# Redesigning a nanobody against a Pseudomonas acyl carrier protein

The target, acyl carrier protein from an unclassified Pseudomonas: MADIRDIVVKAIVDAAVPNAGSLRDDVSLTDQGVDSLGVFTVVMNIQDACEIEIPDGDLDRLKTINDFVEYLTGRLA

The starting nanobody, numbered sequentially along its chain: QVQLQESGGGLVQPGGSLRLSCAASGSSISGYLLGWYRQPPGKQREWVATILGSSIIDYADSVKGRFAISRDNAKNTVYLQMNDLKPEDTAVYYCNALRRNAVSWGQGTQVTVSS

Predicted starting complex, target first:
């Protein structure tokens, strides 16, 4: 299986968000300047890459890169 | 394919409040980026607010602190609470729903703020 963090980082880079390559893993995307469209695009990229659907209830708890990695680790097990 | 219908517009005095609703049908709004836009008389449509999930929210500077977007997935509806309304808020208000390469727009609801 590809490194889940690499999947998340690629999704962020592909979304063309500002400073995508330098985002901290433990700070929320929105606190690092990613707006709602940016987060939406990241989520779509992740859903495509992993072939899953992330419901709104799960999405509300996914703030940081670490959150996405932990969540996807559970979903893809 | 989601279909959207706005309601709740009307005539209100400056300083007043209105709550717009955007009812969705045809599919669930879960997973959509939802937004409100407005078109003032004689001007281009402009962005007002967007919401992803229940808590990832952005507002245009002109409405920050006065407007609040929210969604209720159980009712398949997005809302715009508009407080402290001003004449410059006069516009046709549209909601939209975005998923991947598809966008759906409502038909609009008129908000008129008149002295």
């Amino acid at each position: 299986m590809a490194d889940i963090r690499d999947i998340v980082v690629k999704a962020i880079v592909d979304a063309a968000v500002p400073n995508a390559g330098s985002l901290r893993d433990d700070v929320s995307l929105t606190d690092q300047g990613v707006d709602s469209l940016g987060v939406f695009t990241v989520v779509m990229n992740i859903q495509d890459a992993c072939e899953i659907e992330i419901p709104d209830g799960d999405l509300d708890r996914l703030k940081t890169i670490n959150d996405f990695v932990e969540y996807l680790t559970g979903r893809l097990a | 394919q989601v279909q959207l219908q706005e309601s709740g517009g009307g005539l209100v005095q400056p300083g007043g409040s209105l709550r717009l609703s955007c009812a969705a049908s045809g599919s669930s709004i879960s997973g959509y980026l939802l937004g409100w836009y407005r078109q003032p008389p004689g001007k281009q449509r402009e962005w007002v607010a967007t919401i992803l999930g229940s808590s990832i929210i952005d507002y245009a500077d002109s409405v920050k602190g006065r407007f609040a977007i929210s969604r209720d997935n159980a009712k398949n509806t997005v809302y715009l609470q508009m407080n402290d309304l001003k004449p410059e808020d006069t516009a046709v208000y549209y909601c939209n729903a975005l998923r991947r390469n598809a966008v759906s727009w409502g038909q609009g609801t008129q908000v008129t703020v008149s002295s």

All structures and binding outcomes here are computed predictions, not measurements.

## Round 1: L98D

Leu98, in the nanobody's CDR3, rests against the target's Phe40. L98D is predicted to be a setback, so the starting design remains the parent sequence, the best so far. The variant has no reliable pose, perhaps because aspartate's short, charged side chain makes a poor partner for an aromatic ring.

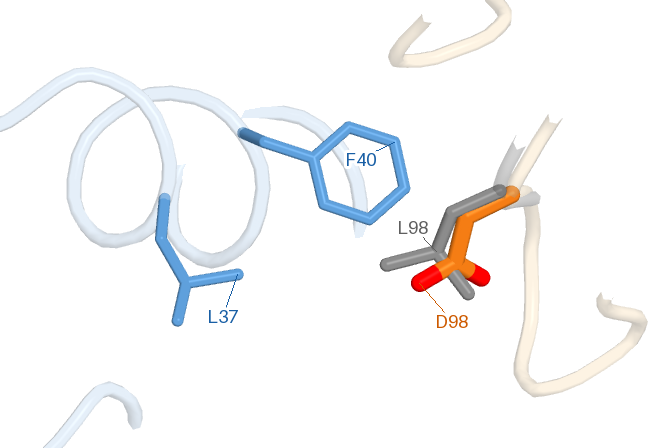
L98D near target Leu37 and Phe40, with the old side chain gray, the new one orange and target residues blue. The close-ups each come from a single predicted structure, whose polar contacts are dashed; a bond that most other predictions lack is treated as absent in the text.

## Round 2: G53K

Gly53 in CDR2 only grazes the target's Asp56 and Asp60. Following G53K, predicted binding is reduced. Lysine might seem a natural match for those acids, but no dependable complex emerges. The loop may need glycine's small size or flexibility.

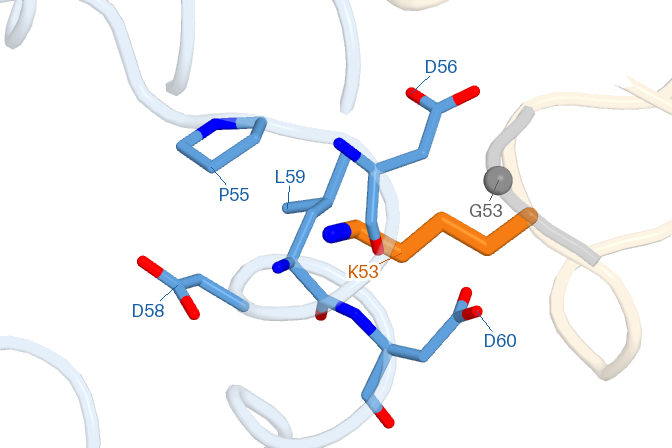
G53K overlaid on the parent's pose, near target Asp56 and Asp60.

## Round 3: L52D

Leu52 in CDR2 nestles against the target's Val39, Phe40 and Leu59. Taken on its own, L52D appears to disfavor binding in the model. The pose becomes uncertain, probably because burying a charge in this oily patch means shedding water with nothing in return.

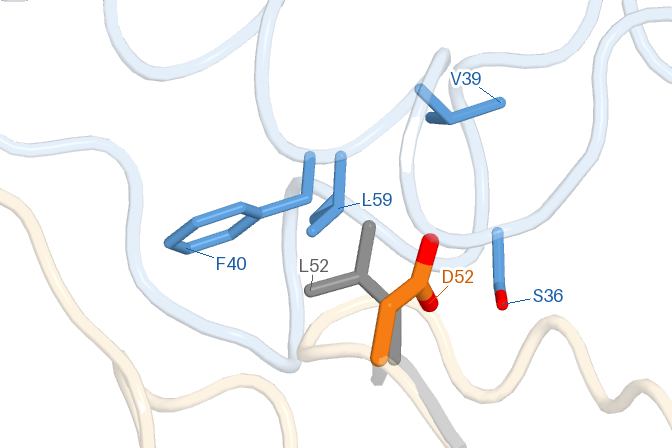
L52D overlaid on the parent's pose, near target Val39, Phe40 and Leu59.

## Round 4: L33I

Leu33 in CDR1 lies against the target's Ser36, Leu37 and Phe40. The L33I variant is predicted to bind far less tightly than the parent sequence, and cannot be placed reliably. Isoleucine is just as large and oily but branches nearer the backbone, which suggests that shape matters here.

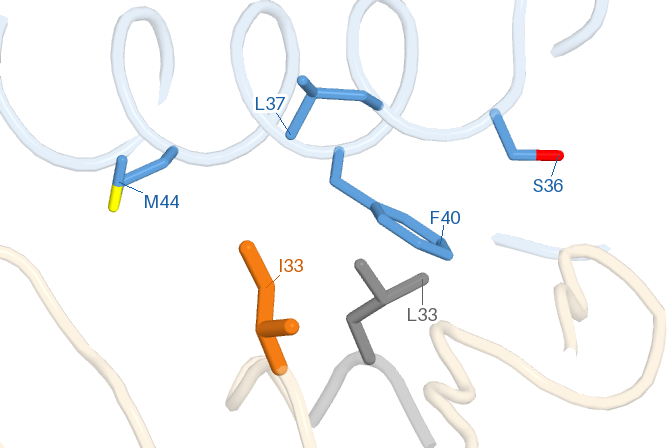
L33I near target Ser36, Leu37 and Phe40.

## Round 5: L33G

This change removes the nanobody's Leu33 side chain, which meets target Ser36, Leu37 and Phe40. The predicted interaction suffers badly. No convincing pose remains, plausibly because glycine leaves a gap and loosens the backbone.

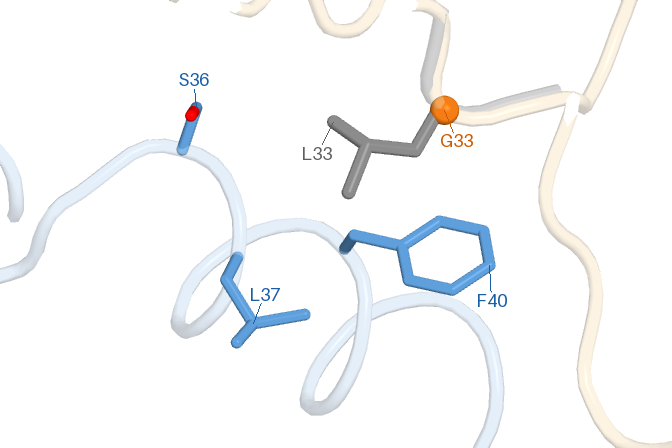
L33G overlaid on the parent's pose, near target Ser36, Leu37 and Phe40.

## Round 6: L33R

Long, positively charged arginine now replaces Leu33 beside the same target residues. L33R is predicted to weaken binding greatly, again without a trustworthy pose. With isoleucine, glycine and arginine all faring poorly, the site seems to need both leucine's nonpolar character and its shape.

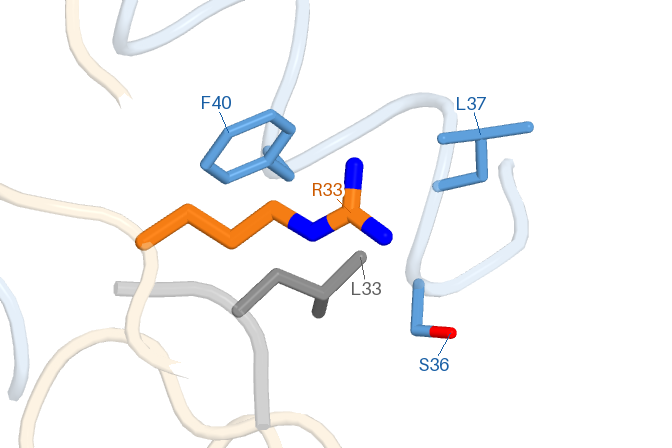
L33R near target Ser36, Leu37 and Phe40.

## Round 7: L98E

Glutamate replaces the CDR3 leucine that touches the target's Phe40. The predicted result is roughly neutral, and the parent sequence stays. Glu98 keeps the Phe40 contact. Its extra methylene relative to aspartate may supply enough nonpolar surface while holding the charge clear of the ring.

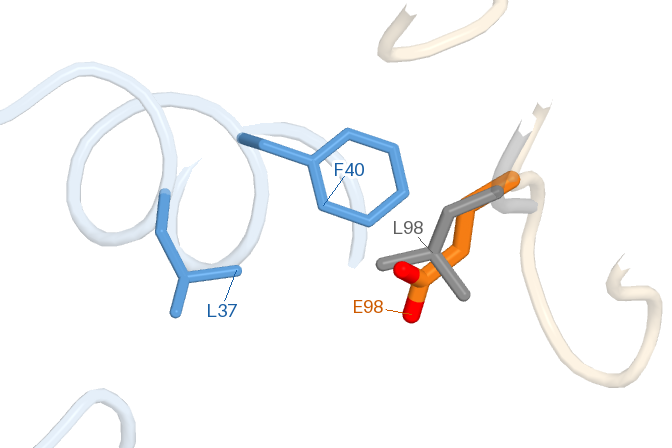
L98E near target Leu37 and Phe40.

## Round 8: L33R and D58N

L33R, at the contact with target Ser36, Leu37 and Phe40, is paired with D58N in CDR2. The nanobody's Asp58 hydrogen-bonds to the side chain and backbone of target Ser36, and touches the similarly charged Asp35.

Following both changes, predicted binding is sharply reduced, with no settled pose. L33R alone does the same, so D58N offers no rescue and its own effect remains unknown.

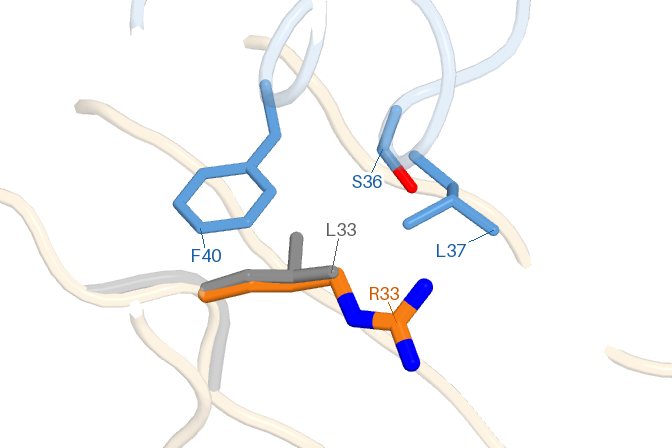
L33R overlaid on the parent's pose, near target Ser36, Leu37 and Phe40.

## Round 9: I29V

Ile29 in CDR1 just brushes the target's Asp56. I29V appears roughly binding-neutral in the model and is not kept. The smaller valine makes no lasting target contact, but there was probably little to lose.

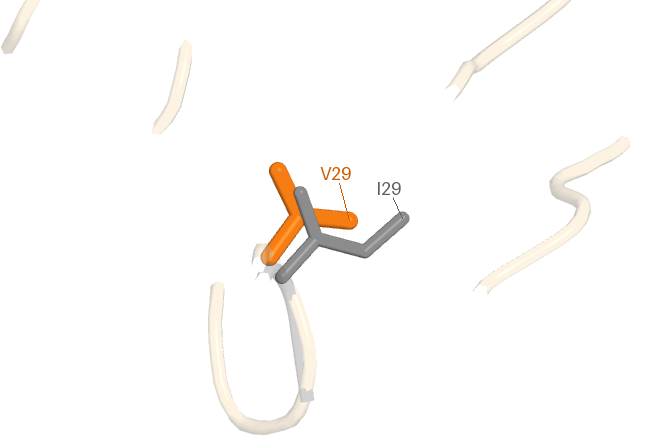
I29V, with no target residue close enough to draw.

## Round 10: I56Y

Ile56 in CDR2 sits against the target's Ser36 and Val39. The I56Y variant is predicted to bind far more tightly and becomes the parent sequence.

Tyr56 keeps those neighbors, extends to target Thr30 and Leu59, and hydrogen-bonds to the backbone of Leu62. The nanobody's Ser55 also gains hydrogen bonds to target Asp60 and Lys63. Tyrosine likely suits this spot because its ring covers more nonpolar surface while its hydroxyl can reach a polar anchor.

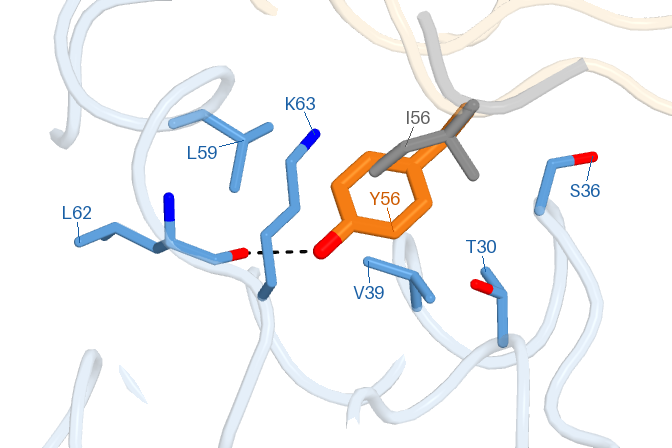
I56Y near target Thr30, Ser36, Val39, Leu59 and Leu62.

## Round 11: S54Y

Ser54 in CDR2 hydrogen-bonds to the target's Asp60 through both backbone and side chain. With S54Y, the predicted interaction is essentially unaffected, so serine stays. Tyr54 retains only the backbone bond, while neighboring Ser55 adds a backbone bond to Asp60, possibly offsetting the loss.

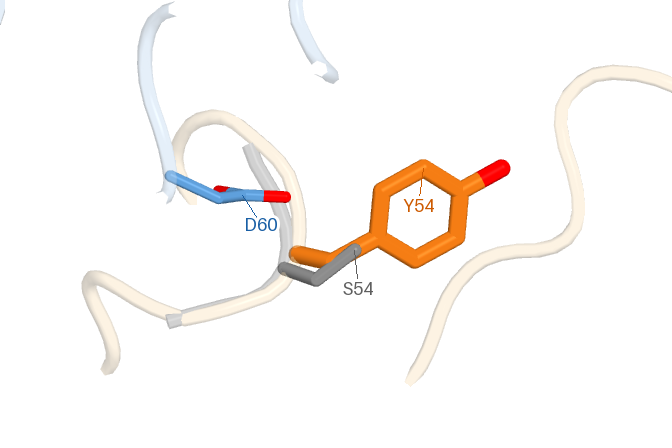
S54Y near target Asp60.

## Round 12: L52G

Glycine replaces the nanobody's Leu52, which covers target Val39, Phe40 and Leu59. L52G is predicted to weaken binding severely and yields no reliable pose. Together with L52D, this suggests that the patch needs a substantial hydrophobic side chain.

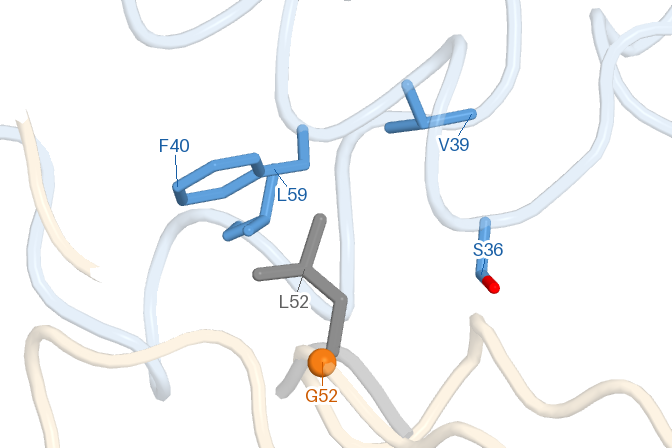
L52G overlaid on the parent's pose, near target Val39, Phe40 and Leu59.

## Round 13: G53R and S54N

In CDR2, Gly53 lightly touches target Asp56 and Asp60, while Ser54 hydrogen-bonds to Asp60. Changing both is predicted to be a major setback.

The nanobody adopts a different pose. Arg53 forms a salt bridge with target Asp56 and hydrogen-bonds to Gln47 and the Ile54 backbone, while Asn54 has no persistent contact. As with G53K, a long side chain may not fit the original arrangement, though S54N could share responsibility.

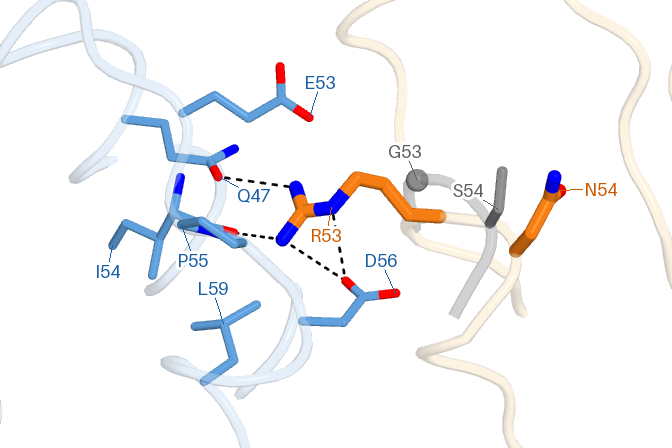
G53R and S54N, with the parent overlaid on the variant's pose, near target Gln47, Ile54 and Asp56.

## Round 14: S30E

Ser30 in CDR1 makes only glancing contact with the target's Asp56. Following S30E, predicted binding is enhanced, and the variant becomes the parent sequence.

Glu30 lies against Asp56 and hydrogen-bonds to its backbone. Elsewhere, the nanobody's Ser55 gains a backbone bond to target Asp60, while its Thr50 loses a bond to target Ser36. Glutamate's reach apparently outweighs the cost of bringing negative charges together.

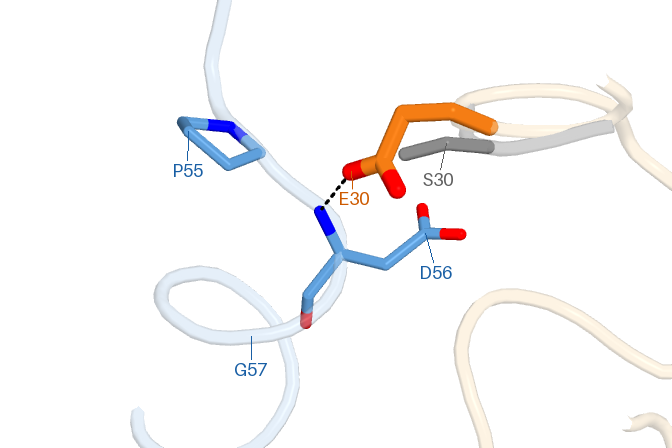
S30E near target Pro55, Asp56 and Gly57.

## Round 15: L52F and S54H

In CDR2, Leu52 contacts target Val39, Phe40 and Leu59, and Ser54 now holds target Asp60 through its backbone alone. Together, L52F and S54H appear to favor binding in the model, and both enter the parent sequence.

Phe52 keeps leucine's partners and adds target Val43. His54 retains the backbone bond, rests against Asp60 and adds a side-chain hydrogen bond to it. The nanobody's Tyr56 regains contact with target Ser36, although Leu33 loses target Leu37 and Ser55 loses its bonds to Asp60. Fuller hydrophobic coverage and a firmer hold on Asp60 are both plausible explanations, and neither change is tested alone.

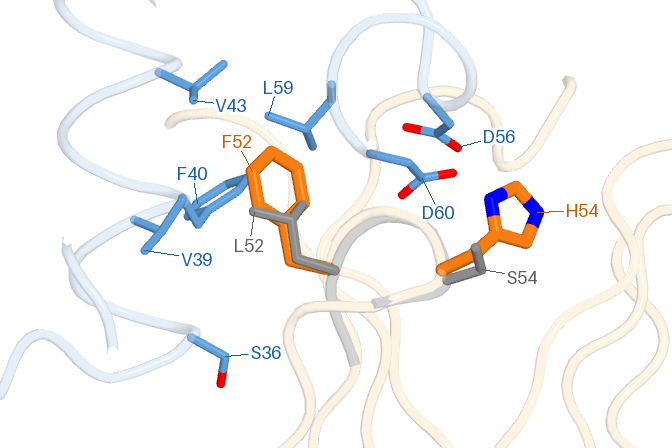
L52F and S54H near target Val39, Phe40, Val43, Leu59 and Asp60.

## Round 16: G31N and R100N

Gly31 in CDR1 hydrogen-bonds through its backbone to target Asp56, and Arg100 in CDR3 forms salt bridges with target Asp48 and Glu53. The double variant is predicted to bind less tightly than the parent sequence.

Asn31 keeps the backbone bond, touches target Met44 and adds hydrogen bonds to Gln47, Asp56 and the Ile54 backbone. The nanobody's Leu33 and Phe52 pick up target Leu37 and Met44, respectively, but Asn100 has no stable contact. The lost salt bridges may outweigh these gains, or replacing glycine may itself be costly.

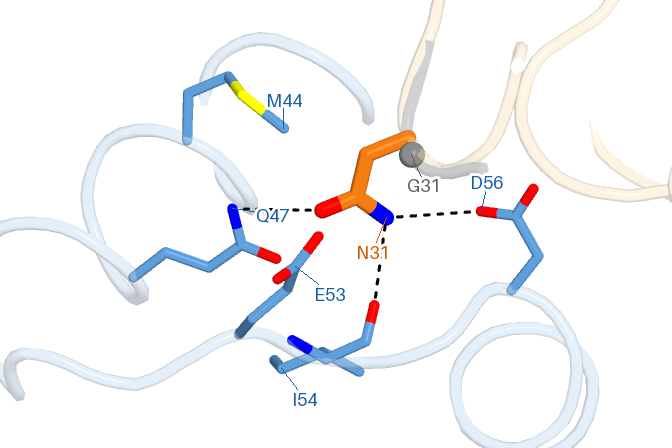
G31N near target Met44, Gln47, Ile54 and Asp56.

## Round 17: G31A

This change adds just a methyl group to the nanobody's Gly31, whose backbone bonds to target Asp56. The predicted interaction suffers. That bond survives and the nanobody's Glu30 gains contact with target Pro55, so the contacts do not explain the decline. Glycine may allow a loop shape that alanine strains.

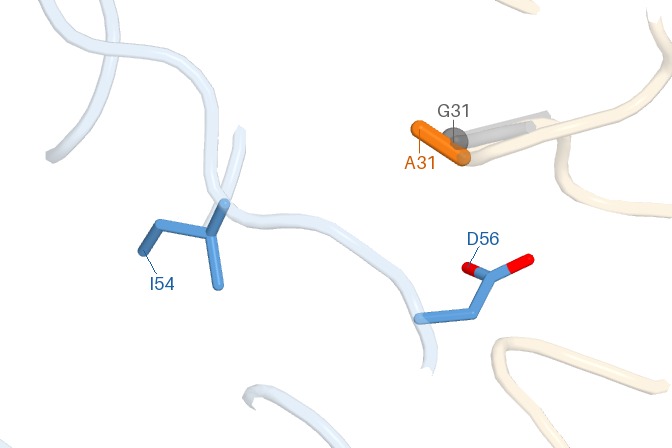
G31A near target Ile54 and Asp56.

## Round 18: G31D and S55D

Gly31 in CDR1 bonds through its backbone to target Asp56, and Ser55 in CDR2 hydrogen-bonds to target Lys63. Making both aspartate is predicted to weaken binding greatly.

Asp31 keeps the backbone bond but puts its charge beside target Asp56. Asp55 forms a salt bridge with Lys63, yet sits close to target Asp60. Repulsion at either site and the loss of glycine could all contribute.

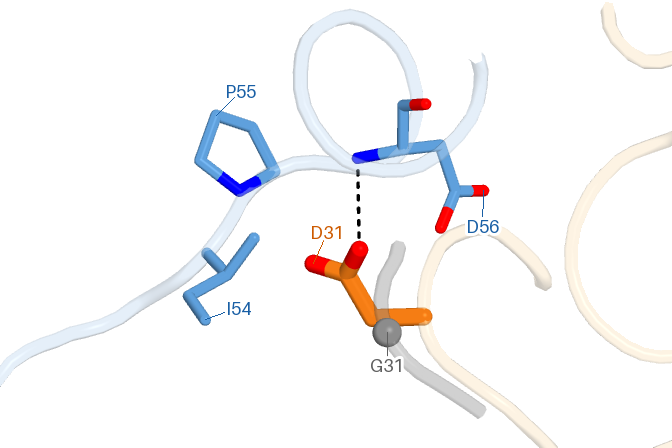
G31D near target Ile54, Pro55 and Asp56.

## The final design

The best design comes from round 15 and carries S30E, L52F, S54H and I56Y. It has a confidently modelled interface and is predicted to bind far better than the starting nanobody.

Final sequence: QVQLQESGGGLVQPGGSLRLSCAASGSSIEGYLLGWYRQPPGKQREWVATIFGHSYIDYADSVKGRFAISRDNAKNTVYLQMNDLKPEDTAVYYCNALRRNAVSWGQGTQVTVSS

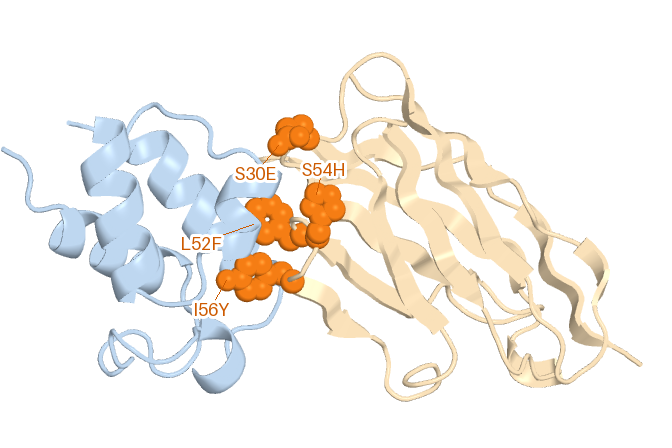
The final complex, with the target pale blue, the nanobody pale orange and the changed side chains as orange spheres.

## What this target wants

The predictions favor well-fitted hydrophobic cover for the target's helical patch of Val39, Phe40, Val43 and Leu59. On the nanobody, that means leucine at 33, leucine or phenylalanine at 52, and enough reach at 98 to meet Phe40, which leucine and glutamate both provide. Tyrosine at 56 gives the largest predicted gain from a single change, combining ring contact with a bond to the target's backbone.

Around this patch, the favored design uses polar contacts. Its Glu30, Gly31 backbone and framework Arg71 and Asn73 engage target Asp56. Its His54 holds target Asp60, Ser55 meets Lys63, and Asp58 bonds to Ser36. Arg99 and Arg100 in CDR3 supply positive charge opposite target Glu53 and Asp48.

The predictions argue against replacing the nanobody's Leu33, even with isoleucine, putting glycine or aspartate at 52, or putting aspartate at 98. They also favor keeping glycine at 31 and 53. Charge alone is a poor guide on this acidic surface: lysine at 53 lowers predicted binding, while glutamate at 30 raises it.